Changing a minibinder against an Acidobacteriota carrier domain-containing protein

The target is a carrier domain-containing protein from an Acidobacteriota bacterium.

Target sequence: MDRDQALRLVYDAIDVVNHQLPASRRLAKSLDTVIVGPYGSLDSLGLINFVITLEERVTDALTVPVELLDSTALIEEESPFRTVDTLTCFLETLDGPTAEDAEDAEVQP

Starting minibinder: SDLILYFIIGFAKVLRKNPNMTVEDFEKVAEEFVKAFEKELKKLGIDEETIKEEAEELYRVMRFQFERFEELRNR

The predicted pose of the binder on its target:
């Protein structure tokens, strides 16, 4: 998906989780906002709500099932879920037909 | 490094495979997940107070996942 669409989906998921957070713990809509990390505002419950919401929005946008919660990337040190920026970049790679371009490795003997 | 996320992801897979899970089914599965999680934490030498807190967190997250999946299904 293009970057503007990806960012919009991330911000929409932030809005959903913020509705369930006290004002002092709400996420800012900024590329620098930490989602998973040492200064992140989300606990495990908030993170899962965010990921499930985003997964639904991305699935609707791409019209193909996307399973973000089933990804071990959530628990890795260099998780694409670290910030809004890294997550937006990650979503750009998830386009079904377009994402196959990333496997366009040319094998030349 | 957070064992709880592995269990949370595992439960999400169970929810997807069992779209008709009732609340009664959820309570049974969630109890089994919590017990397995506590057992793994004990193997790692985690103190009892931390185990109790982590088990409560896992249960709350699994309940939230269950309720969200039901809500999405009902549209």
């Amino acid at each position: 998906m293009d970057r503007d669409q990806a960012l919009r989906l991330v911000y929409d998921a932030i809005d959903v989780v913020n509705h369930q957070l006290p004002a002092s713990r709400r996420l800012a809509k900024s590329l620098d906002t930490v989602i998973v990390g040492p200064y992140g505002s989300l606990d495990s419950l908030g993170l899962i709500n965010f990921v499930i919401t985003l997964e639904e929005r991305v699935t609707d946008a791409l019209t193909v099932p996307v399973e973000l919660l089933d990804s071990t990337a959530l628990i890795e040190e260099e998780s694409p879920f670290r910030t809004v920026d890294t997550l937006t970049c990650f979503l750009e790679t998830l386009d079904g037909p377009t994402a196959e371009d990333a496997e366009d490795a040319e094998v030349q003997p | 490094s957070d064992l709880i996320l592995y269990f949370i992801i595992g439960f999400a897979k169970v929810l997807r495979k069992n779209p008709n899970m009732t609340v009664e089914d959820f309570e049974k599965v969630a109890e089994e997940f919590v017990k397995a999680f506590e057992k793994e934490l004990k193997k790692l030498g985690i103190d009892e107070e931390t185990i109790k807190e982590e088990a409560e967190e896992l249960y709350r997250v699994m309940r939230f996942q269950f309720e969200r999946f039901e809500e999405l299904r009902n549209r």

The structures and binding effects below may be plausible, but all are computed predictions, not measurements.

Round 1 is Leu72→Phe, and its predicted effect on binding is unfavorable. In the starting design, Leu72 on the binder's third helix rests against the target's Glu56. With phenylalanine there, the complex has no reliable modelled arrangement. Both side chains are hydrophobic, but a broad, rigid ring may fit less easily beside this charged helical surface. The starting design stays.

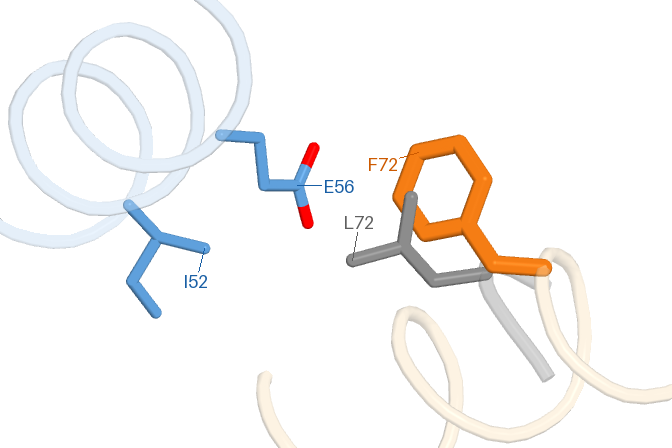
Leu72→Phe near the target's Ile52 and Glu56, with the old side chain gray, the new one orange and target residues blue. The close-ups each come from a single predicted structure, whose polar contacts are dashed; some don't hold up in repeat predictions, and the text doesn't count them.

Round 2 is Ala12→Ser. Against the best design so far, it is predicted to leave binding about unchanged. Ala12, on the binder's first helix, touches Leu69 in a target loop, and serine keeps that contact. Its hydroxyl finds no hydrogen-bond partner on the target, and elsewhere the binder's Phe69 loses touch with the target's Ile52. There seems to be room for a small polar group, but the change is not kept.

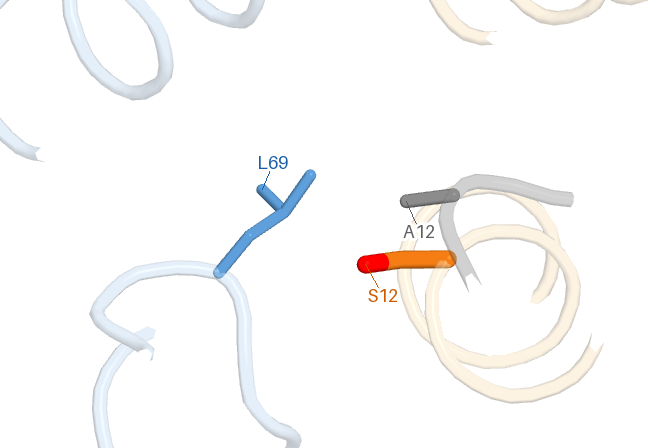
Ala12→Ser beside the target's Leu69.

In round 3, the Arg16→Lys variant is predicted to be less able to bind the target. Arg16, further along the first helix, forms salt bridges with the target's Glu55 and Glu67 and also lies against Glu67. The lysine version cannot be placed with confidence. Lysine keeps the charge, but its compact amino group may be less suited to spanning those glutamates than arginine's wide guanidinium. Arginine stays.

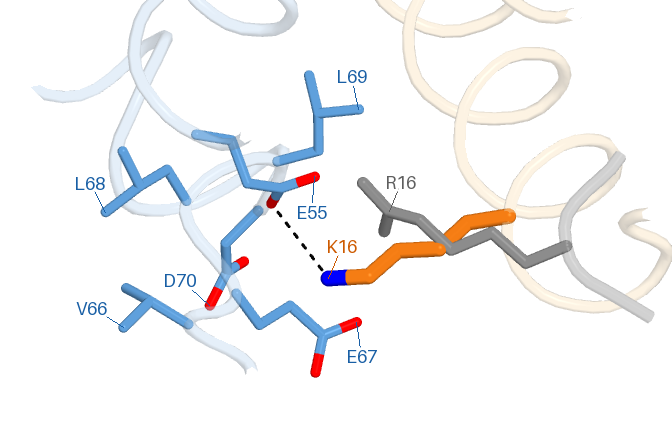
Arg16→Lys with the target's Glu55 and the stretch from Val66 to Asp70.

Round 4 tries Phe64→Gln, which is computed to be unfavorable for binding. Phe64 on the binder's third helix covers the target's Gln20, Leu45 and Asn49, whereas the glutamine variant yields no dependable complex. Glutamine might look a natural partner for the amides in that patch, but it gives up the flat nonpolar face that shields Leu45, which is the likely cost. The change is dropped.

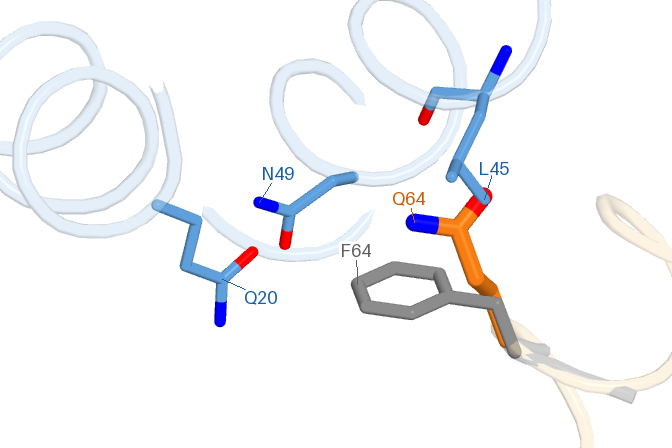
Phe64→Gln laid onto the earlier design's pose, near the target's Gln20, Leu45 and Asn49.

Round 5 combines Ile8→Phe + Lys13→Met + Arg16→Tyr. Against the best design so far, the set is predicted to make a poorer binder. All three lie on the binder's first helix, where Ile8 touches the target's Ile48, Lys13 pairs with Asp70, and Arg16 pairs with Glu55 and Glu67. The variant's position on the target is uncertain. Removing positive charge opposite an acidic patch could hurt, as could crowding Ile48 with a ring, but the effects cannot be separated. None of the three is kept.

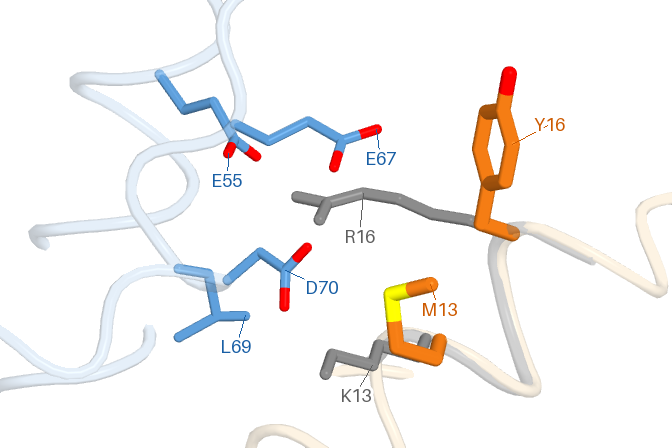
Arg16→Tyr and Lys13→Met laid onto the earlier design's pose, with the target's Glu55, Glu67, Leu69 and Asp70.

In round 6, the Asp2→Asn variant is expected to be roughly as able to bind as before. Asp2, at the start of the binder's first helix, has no lasting contact with the target, so removing its charge might well matter little. The variant's modelled placement is unreliable, though, which leaves that reading in doubt. Aspartate stays.

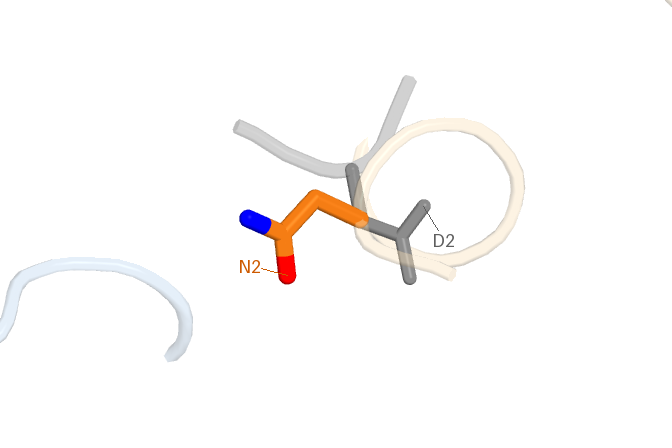
Asp2→Asn, with no target residue close enough to be drawn.

Round 7 is Ile9→Val, with little or no predicted effect on binding. Ile9 on the binder's first helix nestles against the target's Leu69, Asp70 and Leu74, while the shorter valine reaches only Asp70. The binder's Leu5 also slips off the target's Ile75, and the binder's Phe69 off Ile52. That these losses cost so little suggests the hydrophobic packing at position 9 contributes only modestly. The starting design remains in place.

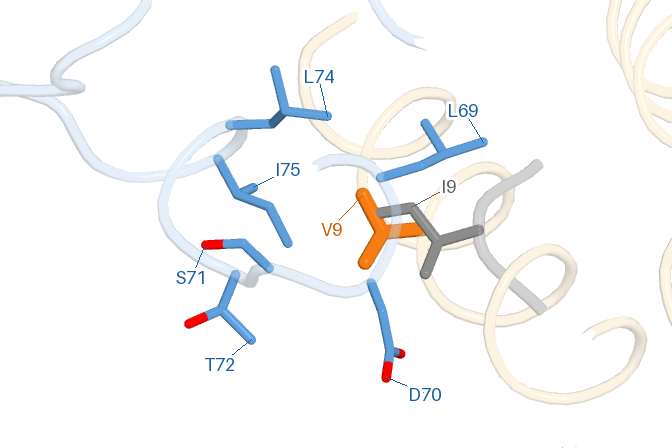
Ile9→Val beside the target's residues Leu69 to Thr72, Leu74 and Ile75.

Round 8 brings Ile9→Gln + Ala12→Ser + Arg16→Lys. Against the best design so far, this is predicted to give a better binder. Gln9 trades isoleucine's packing for hydrogen bonds to the backbone of the target's Leu69 and Ser71, and it touches Ile75. Ser12 still meets the target's Leu69 and now hydrogen-bonds to Asp70. Lys16 forms a salt bridge with that same aspartate, replacing arginine's links to Glu55 and Glu67. Meanwhile the binder's Leu5, Lys13 and Phe69 lose their packing on the target's Ile75, Asp70 and Ile52, respectively.

A loop often leaves backbone groups free for hydrogen bonding, so a polar face plausibly suits this stretch. On their own, Ala12→Ser was neutral and Arg16→Lys unfavorable, which suggests their value depends on their neighbors. Gln9 is not tested alone, so the credit belongs to the combination. All three are carried forward.

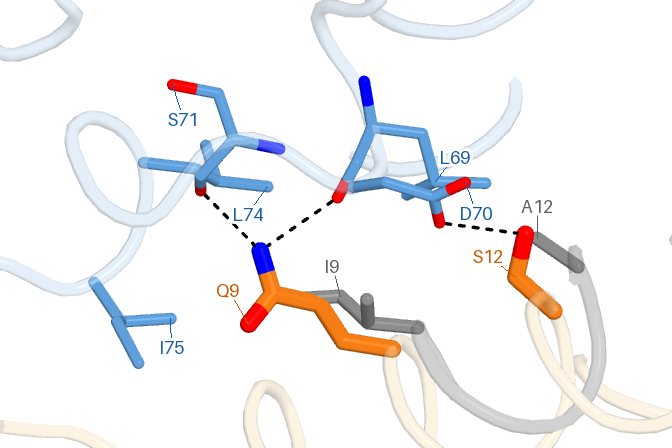
Ile9→Gln and Ala12→Ser with the target's Leu69, Asp70, Ser71, Leu74 and Ile75.

In round 9, the Glu57→Tyr variant is predicted to be far less able to bind. Glu57 on the binder's third helix lies against the target's Ser44 and hydrogen-bonds to the backbone of Ser44 and Leu45. With tyrosine, no trustworthy complex emerges. Those target residues begin a helix, where exposed backbone NH groups welcome a carboxylate. Glu57 does sit near the like-charged Asp43 of the target, but capping the helix appears to outweigh that repulsion. Glutamate stays.

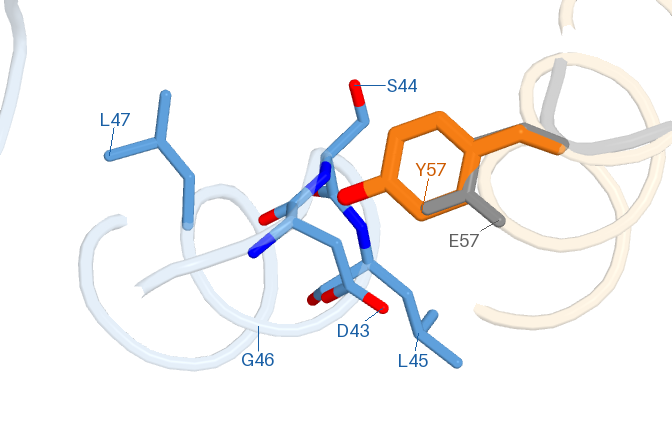
Glu57→Tyr laid onto the earlier design's pose, beside the target's residues Asp43 to Leu47.

Round 10 is Arg60→Phe, and the predicted effect is strongly unfavorable. Arg60, about a turn further along the binder's third helix, only grazes the target's Leu45, and the phenylalanine variant has no well-defined binding mode. So light a contact does not explain so large a drop. The arginine may help through its charge near an acidic target, or by stabilizing the binder's own helix. It is retained.

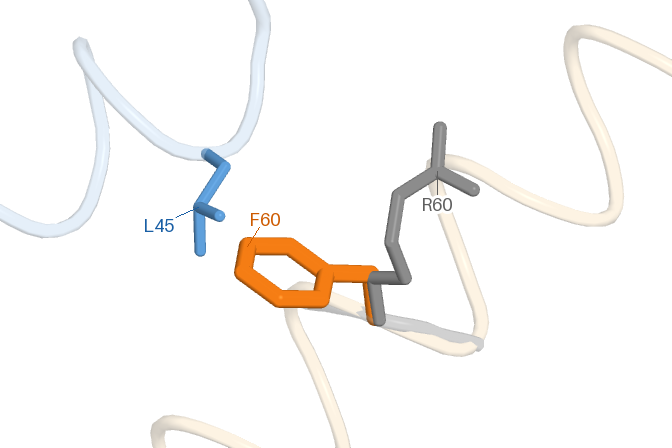
Arg60→Phe laid onto the earlier design's pose, near the target's Leu45.

Round 11 tries Val61→Glu. Against the best design so far, it is predicted to make a much poorer binder. Val61 on the binder's third helix fits against the target's Ser44, Leu45 and Ile48, and glutamate leaves the docking unresolved. Burying a carboxylate against leucine and isoleucine would strip away its water with little in return, so this spot probably needs a compact nonpolar group. The change is discarded.

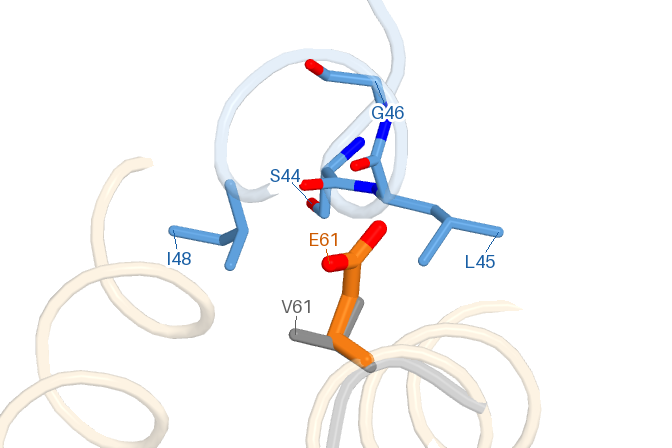
Val61→Glu laid onto the earlier design's pose, with the target's Ser44, Leu45, Gly46 and Ile48.

In round 12, the Gln65→Met variant is expected to be better able to bind. Gln65 on the binder's third helix only brushes the target's Ile48, Ile52 and Leu69. Methionine settles onto Ile48, and the binder's Leu5 regains its contact with the target's Ile75. A flexible nonpolar chain of similar length likely suits these hydrophobic surroundings better than an amide does. Met65 is carried forward.

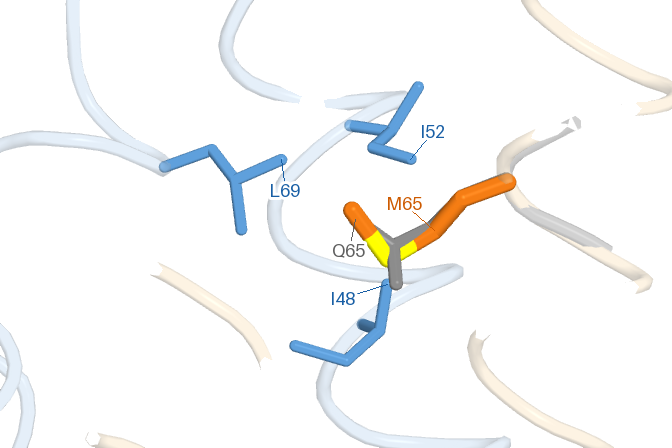
Gln65→Met facing the target's Ile48, Ile52 and Leu69.

Round 13 is Arg68→Lys, with essentially no predicted effect. Arg68 on the binder's third helix lies along the target's Ile52 and forms a salt bridge with Glu56. Lysine keeps the packing but loses the bridge. This exact ion pair therefore seems dispensable, at least while a long, positive side chain still covers Ile52. With nothing gained, arginine stays.

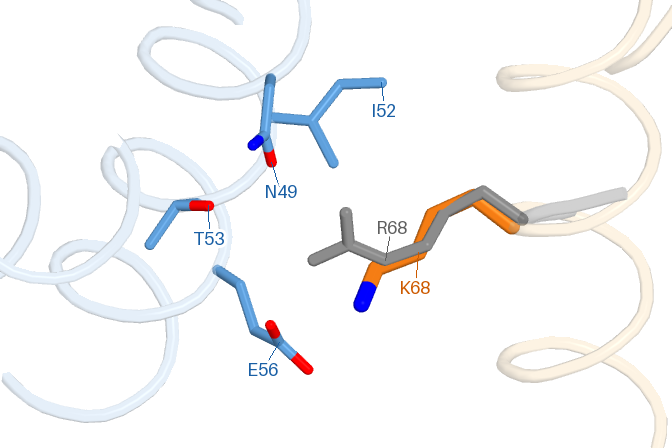
Arg68→Lys near the target's Asn49, Ile52, Thr53 and Glu56.

Round 14 is Met62→Gln. Against the best design so far, it is predicted to give a much better binder. Neither side chain at this position on the binder's third helix makes a persistent contact with the target. Elsewhere, the binder's Lys13 returns to the target's Asp70, and the binder's Phe69 gains a contact with the target's Leu69. Direct contacts do not explain the gain, though glutamine may subtly alter how the binder's helices sit together. Gln62 is kept.

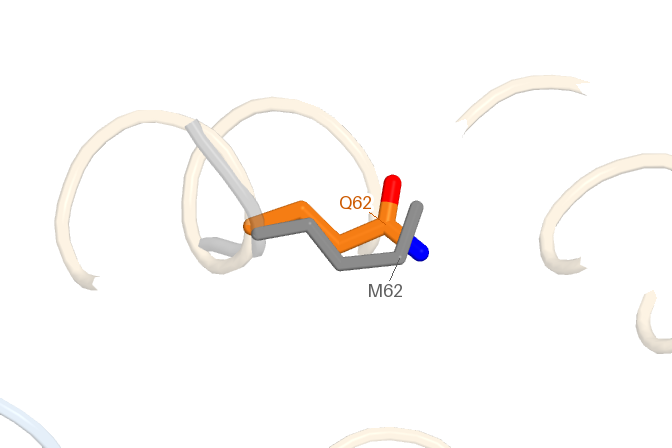
Met62→Gln, with no target residue near enough to be shown.

In round 15, the Leu5→Val + Ser12→Arg + Phe64→Glu variant is predicted to be far less able to bind. Before these changes, the binder's Leu5 touches the target's Leu47 and Ile75, Ser12 meets Leu69 and hydrogen-bonds to Asp70, and Phe64 covers Leu45, Ile48 and Asn49. Afterward, no convincing complex is found. Valine shortens a hydrophobic contact, arginine may crowd the loop, and glutamate puts charge on a largely nonpolar patch. The last fits with round 4, but no single change can be blamed. All are dropped.

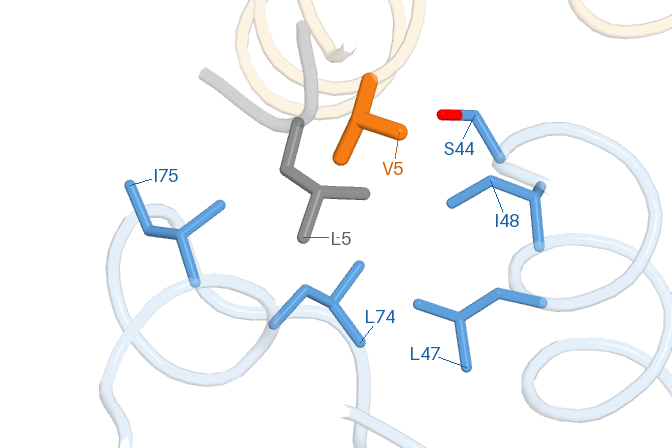
Leu5→Val near the target's Ser44, Leu47, Ile48, Leu74 and Ile75.

Round 16 is Ser12→Asn, which is computed to be unfavorable. Like serine, asparagine touches the target's Leu69 and hydrogen-bonds to Asp70. The binder's Lys16 gains a salt bridge with the target's Glu67, while the binder's Phe69 loses its contact with the target's Leu69. The local contacts alone do not account for the decline, but the larger side chain may nudge the helix at a spot where alanine and serine both fit. Serine stays.

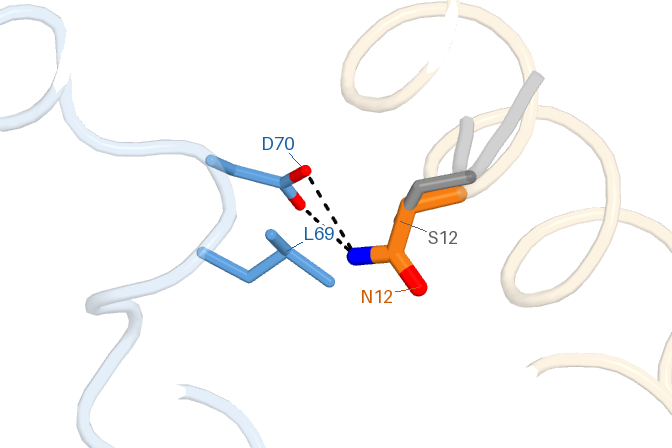
Ser12→Asn beside the target's Leu69 and Asp70.

The best design overall is the one from round 14, carrying Ile9→Gln + Ala12→Ser + Arg16→Lys + Met62→Gln + Gln65→Met. It is predicted to bind far better than the starting design, and its interface is modelled with confidence.

Final minibinder: SDLILYFIQGFSKVLKKNPNMTVEDFEKVAEEFVKAFEKELKKLGIDEETIKEEAEELYRVQRFMFERFEELRNR

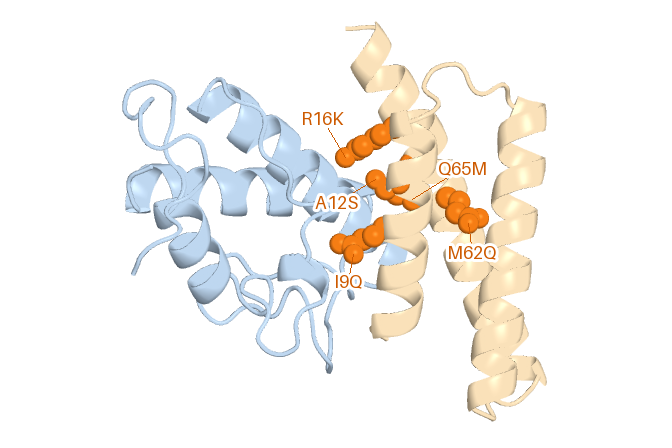
The whole final complex, with the target pale blue, the binder pale orange and the side chains that differ from the start as orange spheres.

For this target, the predictions favor nonpolar cover over the helix that carries Leu45, Leu47, Ile48 and Ile52. The binder supplies it with a compact Val61, an aromatic Phe64 and a flexible Met65, supported by Leu5, Ile8 and Phe69. They also favor a glutamate at binder position 57 to cap that helix at the target's Ser44, and a long, positive side chain at 68 over the target's Ile52. Along the target's Leu69 to Ser71 loop, they favor a polar set working together: Gln9 for the backbone, with a small Ser12 and a positive Lys16 for Asp70, and Lys13 alongside.

The predictions argue against a charge at binder position 61, a polar replacement for Phe64, a side chain larger than serine at 12, and aromatic swaps at 57, 60 or 72. They also favor keeping Arg60 and using glutamine at 62, so positions with little or no target contact deserve attention too.